# Designing a minibinder for a four helix bundle protein

How does a small protein hold on to a surface that is mostly shallow and greasy, yet dotted with charge? The target is a four helix bundle protein from Agathobaculum, and the binder is a 67-residue minibinder. Alanines and leucines on the target's helices offer little to grip, while nearby acids and arginines each call for a suitable partner. A binder has to cover the first kind of surface without neglecting the second. All structures and binding effects here are computed from models; none has been tested by experiment.

Target sequence: MSQNSILLEKSLHFSVRIVKLHRLLHRHEDDLSAELLKHAAAIGSAVSCADCALSRRDLAESLNEALRETAQTEYWLRLLTLTDDVDVRTGASLLSDCTELRRLLTAAASAAN
Starting design, the first working design: MRRAFYFPRLPGMSLEERVIAMLFVEPVLGRLPPEDREGFAVAPELLPPEEVEAAEREAERIRRERR

Computed backbone of the complex, before any changes:
């Protein structure tokens, strides 16, 4: 188990923020918020798998998956903000968090590949 | 010298962000067999000594700020 991993903490914290957003949007029967949640939670899930990798290949695959999921999450955040399902301030804040994760995962995936 | 793990420079990425990524990847690779670590560590001679020292200082700062 990796101790003190900032990347694990940031990915989990981001997932928590998205879960809370989804709960609010779900009350309004927003089908698109389920797609956002799926991809956002997959970021942290893939980072957790990377933390437990048993080979360099497993590490790289998990980090590449997490990176792809950040791109998906960014898309859904932008869509939900443009449709006014997410207010612009919340959308910008979450997008900022996701972009930070994408930069961190780009560096991590680059090192592992 | 300790072989330090350093990423290539990435545009728009701060030293702190690169070190955070390094602090995640390095322990995972350290638990793998040595043959799985080939090509992972950038050779120290490929990076200026000043960058190596700066990255090590940043890593130490980050460790101190966490428990």
């Amino acid at each position: 188990m990796s101790q003190n991993s900032i990347l694990l903490e940031k990915s989990l914290h981001f997932s928590v923020r998205i879960v809370k957003l989804h709960r609010l949007l779900h009350r309004h029967e927003d089908d698109l918020s389920a797609e956002l949640l799926k991809h956002a939670a997959a970021i942290g899930s893939a980072v957790s798998c990377a933390d437990c990798a048993l080979s360099r290949r497993d590490l790289a695959e998990s980090l590449n998956e997490a990176l792809r999921e950040t791109a998906q999450t960014e898309y859904w955040l932008r869509l939900l903000t443009l449709t006014d399902d997410v207010d612009v301030r919340t959308g910008a804040s979450l997008l900022s968090d996701c972009t930070e994760l994408r930069r961190l995962l780009t560096a991590a995936a680059s090192a592992a590949n | 010298m300790r072989r330090a793990f350093y990423f290539p420079r990435l545009p728009g990425m701060s030293l702190e962000e690169r070190v955070i990524a390094m602090l995640f990847v390095e322990p995972v690779l350290g638990r793998l067999p040595p043959e799985d670590r080939e090509g992972f560590a950038v050779a120290p001679e490929l990076l200026p000594p000043e960058e190596v020292e700066a990255a090590e200082r940043e890593a130490e700062r980050i460790r101190r700020e966490r428990r």

On the target, the greasy patch includes L7, L59, A107, A108 and A111. The charged residues around it include E9, D51, R56, E100 and R103.

1. Classify the effect of G39L on predicted interface affinity: enhancing, neutral, or detrimental? G39 sits in a binder loop and makes only slight contact with the target's R56. Result: Detrimental, with a large predicted loss. The model cannot place L39 confidently, so no new contacts can be read. Perhaps the loop has no room for a bulky side chain where glycine had none. The working design stays.

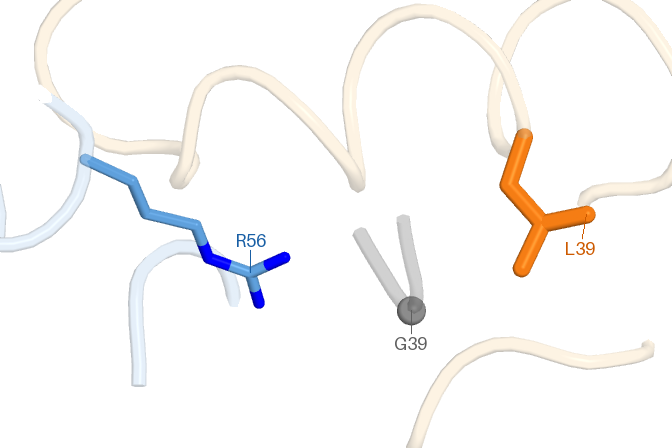
G39L beside target residue R56, with the old side chain in gray, the new one in orange and the target in blue. Throughout, dashed lines are the polar contacts of just the one model drawn; a bond that most other predictions lack is treated as absent in the text.

2. Rank F7Y/F24Y against the working design: which is predicted to bind the target more strongly? F7, in a loop, packs against A107 and A111. F24, in the first helix, packs against L7, L8, V47, A50 and D51. Result: The working design is the stronger in the prediction, and it stays. Y7 has no steady contact. Y24 reaches L63 and hydrogen-bonds to the backbone of V47, but loses L8 and D51. The added hydroxyls may suit these greasy surroundings poorly, though the two mutations cannot be judged apart.

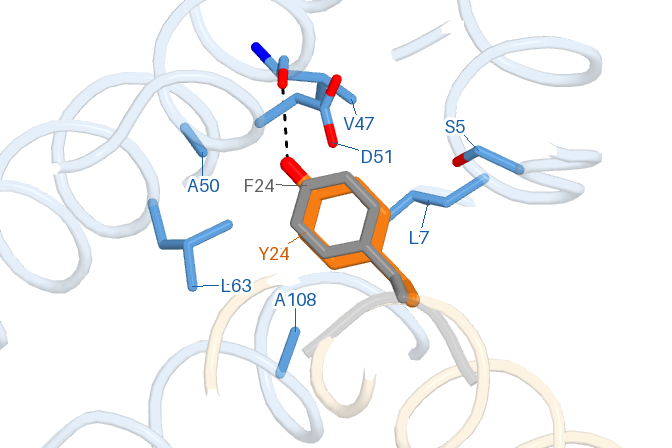
F24Y among target residues L7, V47, A50, D51 and L63.

3. Answer with up, down, or flat: how does the F5Y/F24Y variant affect predicted binding? F5 has no steady contact with the target, while F24 fills the same greasy site as before. Result: Down, by prediction, so the working design stays. Y5 still touches nothing steadily. Y24 packs against L7, L8, V47 and L63 and hydrogen-bonds to the backbones of V47 and D51. Elsewhere, the binder's L32 loses R56 and its R66 loses its packing on N4. The new hydrogen bonds may not repay the cost of burying a polar group.

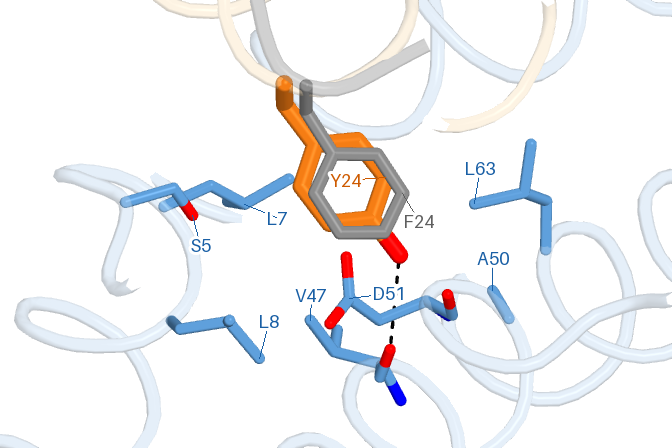
F24Y among target residues L7, L8, V47, D51 and L63.

4. How does L10W look for predicted binding? L10 is a loop residue packed against the target's T106 and A107. Result: Promising: predicted binding improves, and W10 is carried forward. Yet W10 itself has no steady contact. The whole pose shifts, giving the binder's E16 a salt bridge with R103 and bringing R9 to N113, while M13 lets go of R103 and A107. These contacts do not clearly explain the gain.

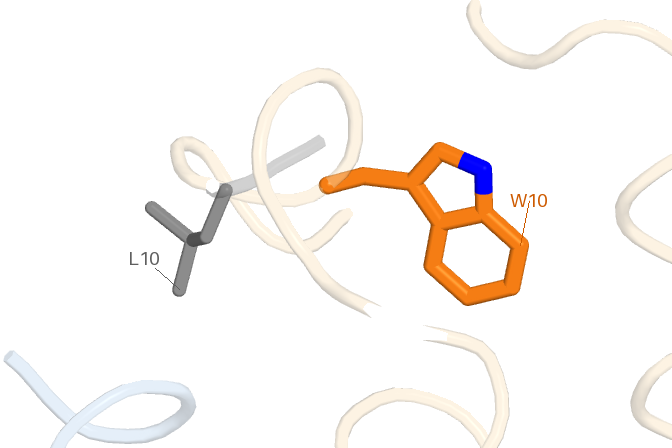
L10W, with the old binder laid onto the new pose and no target residue close enough to be drawn.

5. Classify the predicted effect of F7I/L32F/A41G: enhancing, neutral, or detrimental? All three positions are in loops. In the shifted pose F7 makes only slight contact with A111, L32 packs against L54 and S55, and A41 has no steady contact. Result: Enhancing, by prediction, and all three mutations are carried forward. I7 packs against A107 and A111, F32 covers L54, S55, R56 and L59, and G41 forms a backbone-to-backbone hydrogen bond with A111. M13 regains R103 and A107, while E16 loses its salt bridge. The larger F32 probably helps by covering more surface, but the gain belongs to the set.

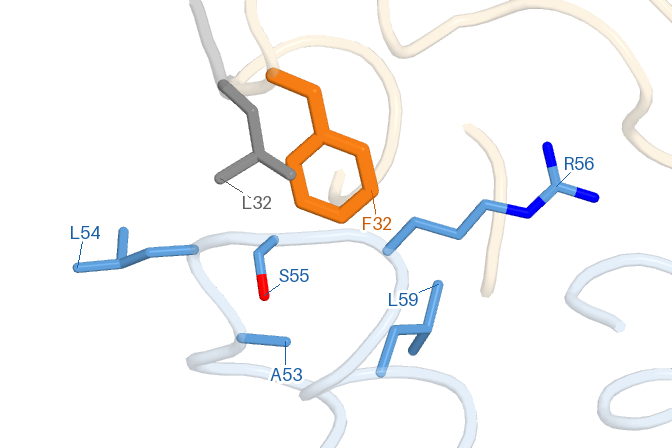
L32F near target residues L54, S55, R56 and L59.

6. Rank A21L/E38M against the working design: which is the stronger predicted binder? A21, in the first helix, packs against A107 and A108. E38, in a loop, hydrogen-bonds to R56 through its backbone. Result: The working design, by a wide predicted margin, so it stays. L21 keeps A107 but loses A108, and M38 keeps the backbone hydrogen bond. Nearby, I7 loses both A107 and A111. Leucine may be too large for a spot that alanine fits, though this pair does not prove it.

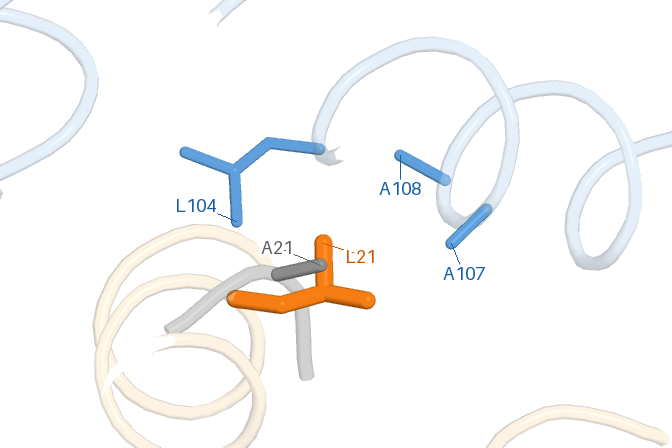
A21L beside target residues L104, A107 and A108.

7. Up, down, or flat: what does V25P/R66Y do to predicted binding? V25, in the first helix, packs against A108. R66, in the second helix, packs against I6, forms a salt bridge with E9 and hydrogen-bonds to the backbone of N4. Result: Down, and steeply, in the prediction; the working design stays. Neither new residue is placed confidently, so the contacts cannot say which matters more. Proline generally fits badly within a helix, which may be part of the trouble.

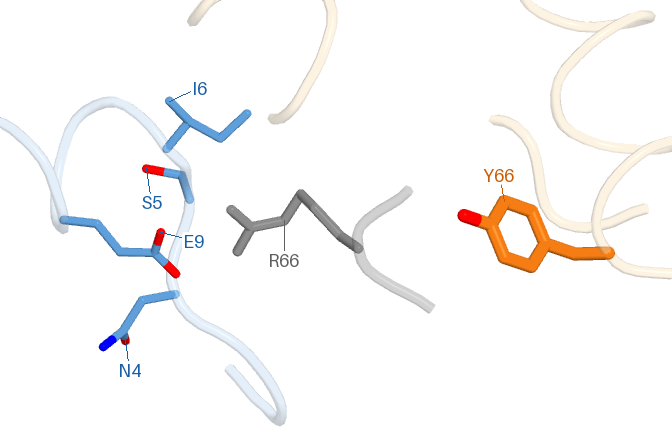
R66Y near target residues N4, S5, I6 and E9, laid onto the earlier design's pose.

8. How does G12E/R66M look for predicted binding? G12 is a loop residue in slight contact with R103, and R66 holds E9, I6 and N4 as just described. Result: Poor; predicted binding deteriorates greatly, and the working design stays. E12 finds no steady contact. M66 packs against N4, S5, I6 and E9, but cannot offer E9 a charge, which may be the costly loss. The pose also shifts: R9 hydrogen-bonds to S110 and E16 pairs with R103, while I7 loses A107, W10 loses T106 and M13 loses R103.

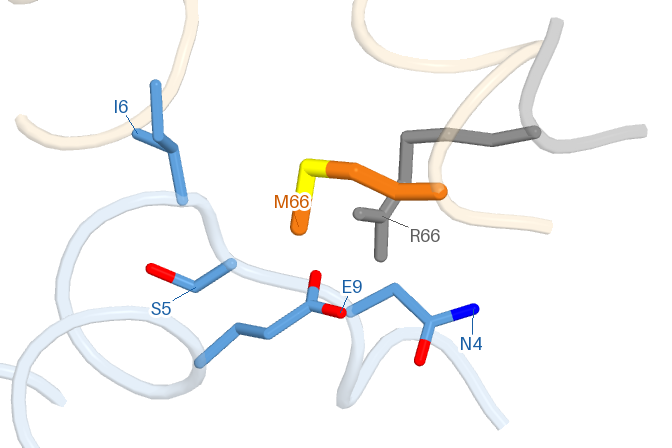
R66M near target residues N4, S5, I6 and E9.

9. Is W10L/V25L enhancing, neutral, or detrimental in the prediction? W10 now packs against T106, and V25 against A108. Result: Enhancing, by prediction, and both mutations are carried forward, which returns position 10 to its original leucine. L10 packs against A107. L25 keeps A108 and adds L59, which the binder's F40 now touches too. The longer side chain at 25 plausibly gives more greasy cover, but the two changes were not separated.

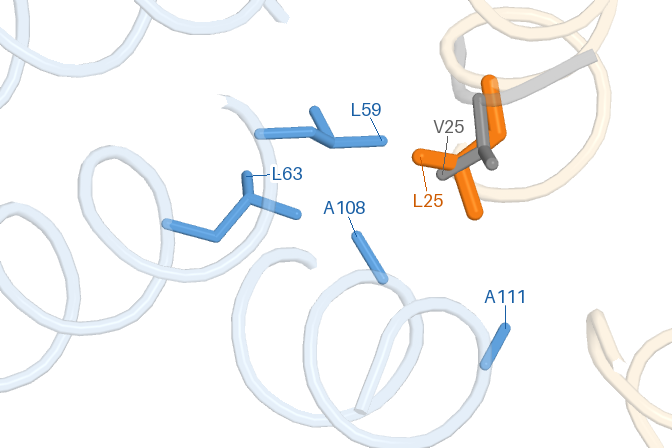
V25L near target residues L59, L63, A108 and A111.

10. Which is predicted to be the stronger binder, the F24L/F40Y variant or the working design? F24 packs against L7, V47, A50 and D51. F40, in a loop, packs against R56, L59 and A112. Result: The working design, by a large predicted margin, and it stays. L24 keeps only L7, and Y40 keeps R56 and A112 but loses L59. Leucine is smaller than phenylalanine and probably leaves the site around position 24 underfilled.

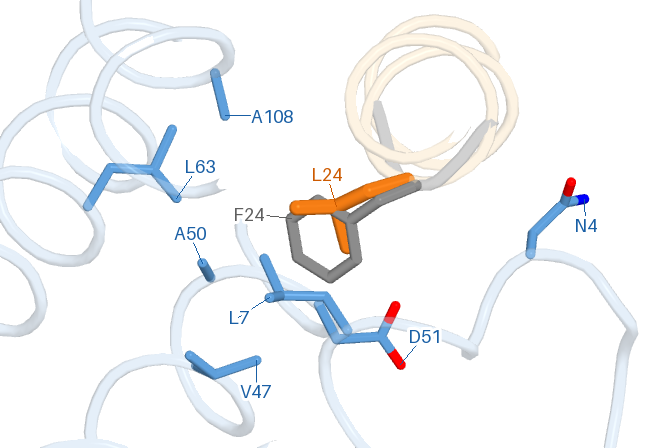
F24L among target residues L7, V47, A50, D51 and L63.

11. Does L10R/R31F/F32T send predicted binding up, down, or leave it flat? L10 packs against A107. The side chain of R31, in the first helix, hydrogen-bonds to the backbone of D51. F32 covers L54, S55, R56 and L59. Result: Down, by a large predicted step; the working design stays. None of the three new residues is placed confidently. The variant puts charge or polarity where the binder was greasy, and grease where it was charged, a likely mismatch whose parts cannot be weighed.

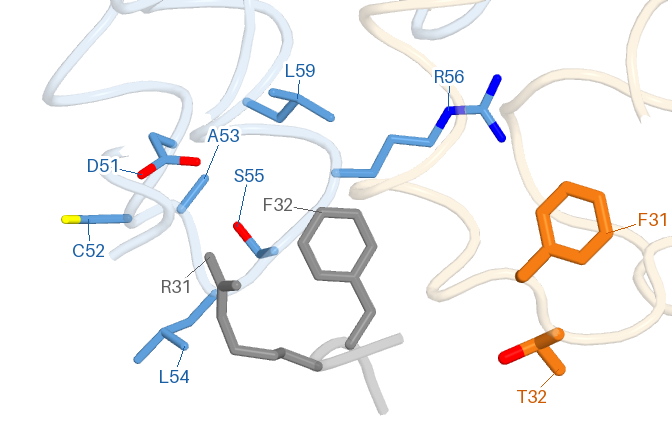
R31F and F32T near target residues D51, L54, S55, R56 and L59, laid onto the earlier design's pose.

12. How does I62S look for predicted binding? I62 is in the second helix and makes slight contact with the target's I6. Result: Poor, with a large predicted loss, so the working design stays. S62 has no steady contact. Farther away, I7 loses A107 and A111 and M13 loses T106, though L10 gains T106 and I20 gains L7. So little contact at 62 hardly explains the size of the drop; perhaps the greasy isoleucine supports the binder's own packing.

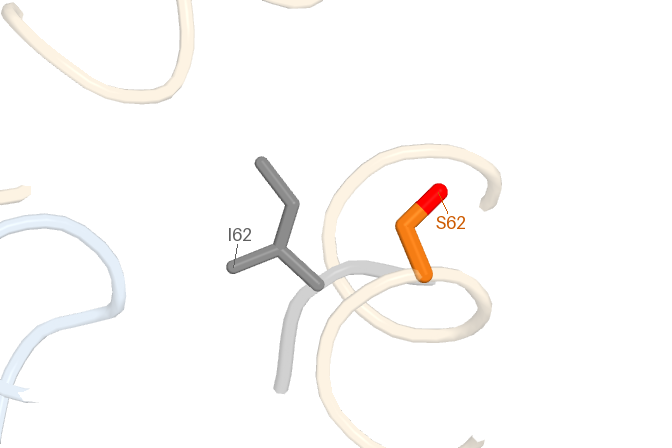
I62S, with the old binder laid onto the new pose and no target residue close enough to be drawn.

13. Classify G41H. G41 shares a backbone-to-backbone hydrogen bond with A111. Is the predicted effect of the change enhancing, neutral, or detrimental? Result: Detrimental, with a large predicted loss; the working design stays. H41 has no steady contact, and I7 loses A111, M13 loses T106 and A21 loses A107. Histidine's bulk may stop the two backbones from meeting.

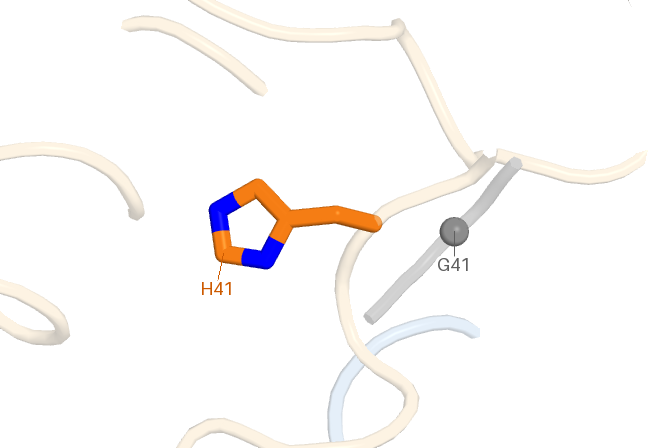
G41H, with the old binder laid onto the new pose and no target residue close enough to be drawn.

14. Rank V28R/F32W against the working design by predicted strength. V28, in the first helix, packs against D51 and L59, and F32 covers L54, S55, R56 and L59. Result: The working design is predicted to be stronger, and it stays. R28 forms a salt bridge with D51 and hydrogen-bonds to its backbone, but gives up L59. W32 touches the same four residues as F32. The added charge pairing may not make up for lost greasy contact.

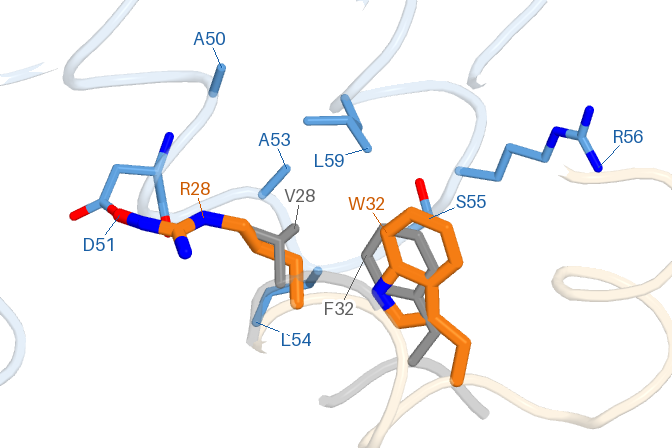
V28R and F32W near target residues D51, L54, S55, R56 and L59.

15. Up, down, or flat in predicted binding for L25A/E38K/F40M? L25 packs against L59 and A108, E38 makes its backbone hydrogen bond to R56, and F40 packs against R56, L59 and A112. Result: Down, far down in the prediction; the working design stays. A25 has no steady contact, K38 loses the hydrogen bond, and M40 keeps only R56. L29 does pick up L59, but I7 loses A111. Alanine is probably too short to reach what leucine covered, though three changes share the blame.

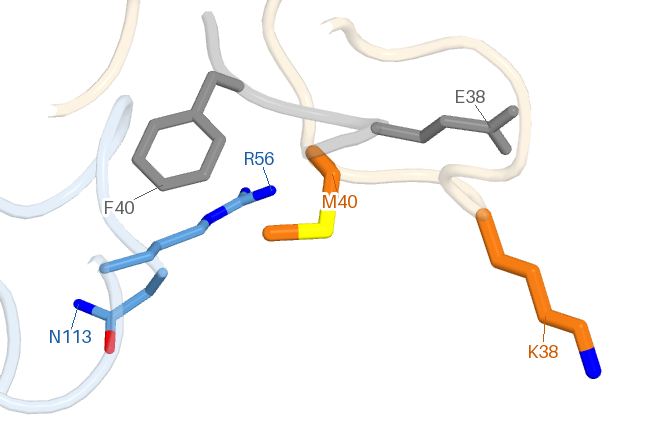
E38K and F40M near target residues R56 and N113, with the old binder laid onto the new pose.

16. How does I7F/L25V/R66E look for predicted binding? I7 packs against A107 and A111, L25 against L59 and A108, and R66 holds E9, I6 and N4. Result: Poor, with a large predicted deterioration; the working design stays. F7 keeps both alanines, V25 keeps A108 but loses L59, and E66 packs only against N4. Swapping a positive charge for a negative one near E9 is a likely problem, though not an isolated one.

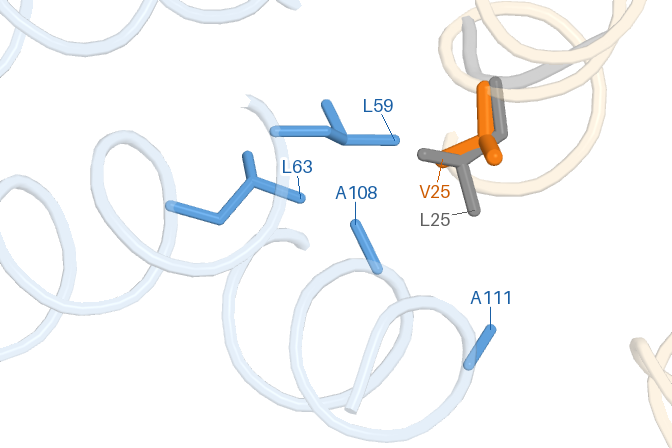
L25V near target residues L59, L63, A108 and A111.

17. Enhancing, neutral, or detrimental: which is F40I/G41E in the prediction? F40 packs against R56, L59 and A112, and G41 has its backbone hydrogen bond with A111. Result: Detrimental, by a large predicted margin; the working design stays. I40 touches R56 and A111 but loses L59 and A112, while E41 has no steady contact. I7, M13 and A21 lose the same contacts as with H41, so a side chain at 41 may again be in the way.

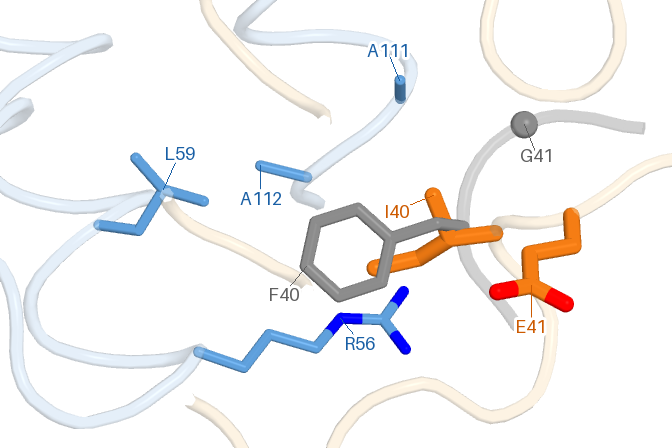
F40I and G41E near target residues R56, L59, A111 and A112.

18. Rank I7V against the working design: which is predicted to bind more strongly? I7 packs against A107 and A111. Result: Neither; the two are predicted to be about equal, and the working design keeps I7. V7 still packs against A107 but loses A111. Both side chains are greasy and similar in shape, which may be why the small trim costs so little.

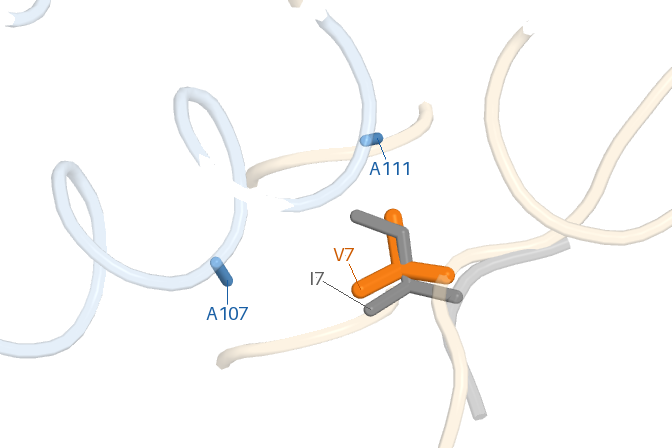
I7V beside target residues A107 and A111.

The best design overall carries F7I, V25L, L32F and A41G relative to the start, and is predicted to bind far more strongly: MRRAFYIPRLPGMSLEERVIAMLFLEPVLGRFPPEDREGFGVAPELLPPEEVEAAEREAERIRRERR

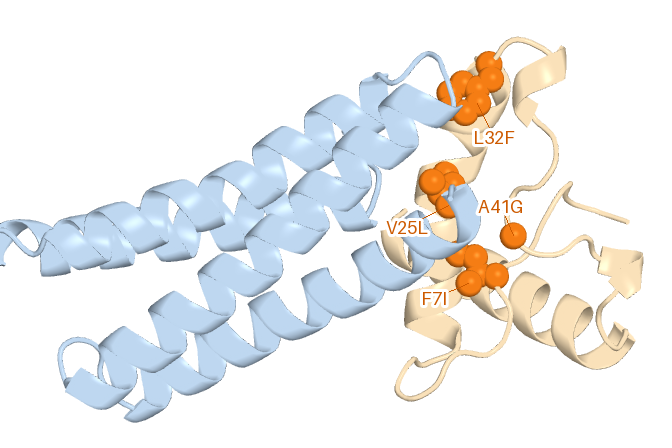
The whole final complex, with the target in pale blue, the binder in pale orange and the side chains that differ from the start as orange spheres.

What does this target want from a binder? The predictions favor a greasy face on the first helix: phenylalanine at 24, leucine at 25, valine at 28, and small alanine at 21 against the target's own alanines. In the loops they favor phenylalanine at 32 and 40 around R56 and L59. Position 7 accepts isoleucine or valine about equally. Position 10 depends on its surroundings, since tryptophan and leucine each arrived with a predicted gain.

Glycine looks important at 39 and 41. Leucine at 39 and histidine at 41 were each tried alone, and each brought a large predicted loss. Isoleucine at 62 also matters by that test, despite its slight contact. At the edges, arginine at 66 suits E9, and arginine at 31 reaches the backbone of D51.

The predictions advise against polar groups in the greasy center, bulk at the loop glycines, and loss of the positive charge at 66. Most of the advice on 21, 24, 25, 28, 31, 32, 40 and 66 rests on mutations made together, so it is a set of good first guesses, not settled rules.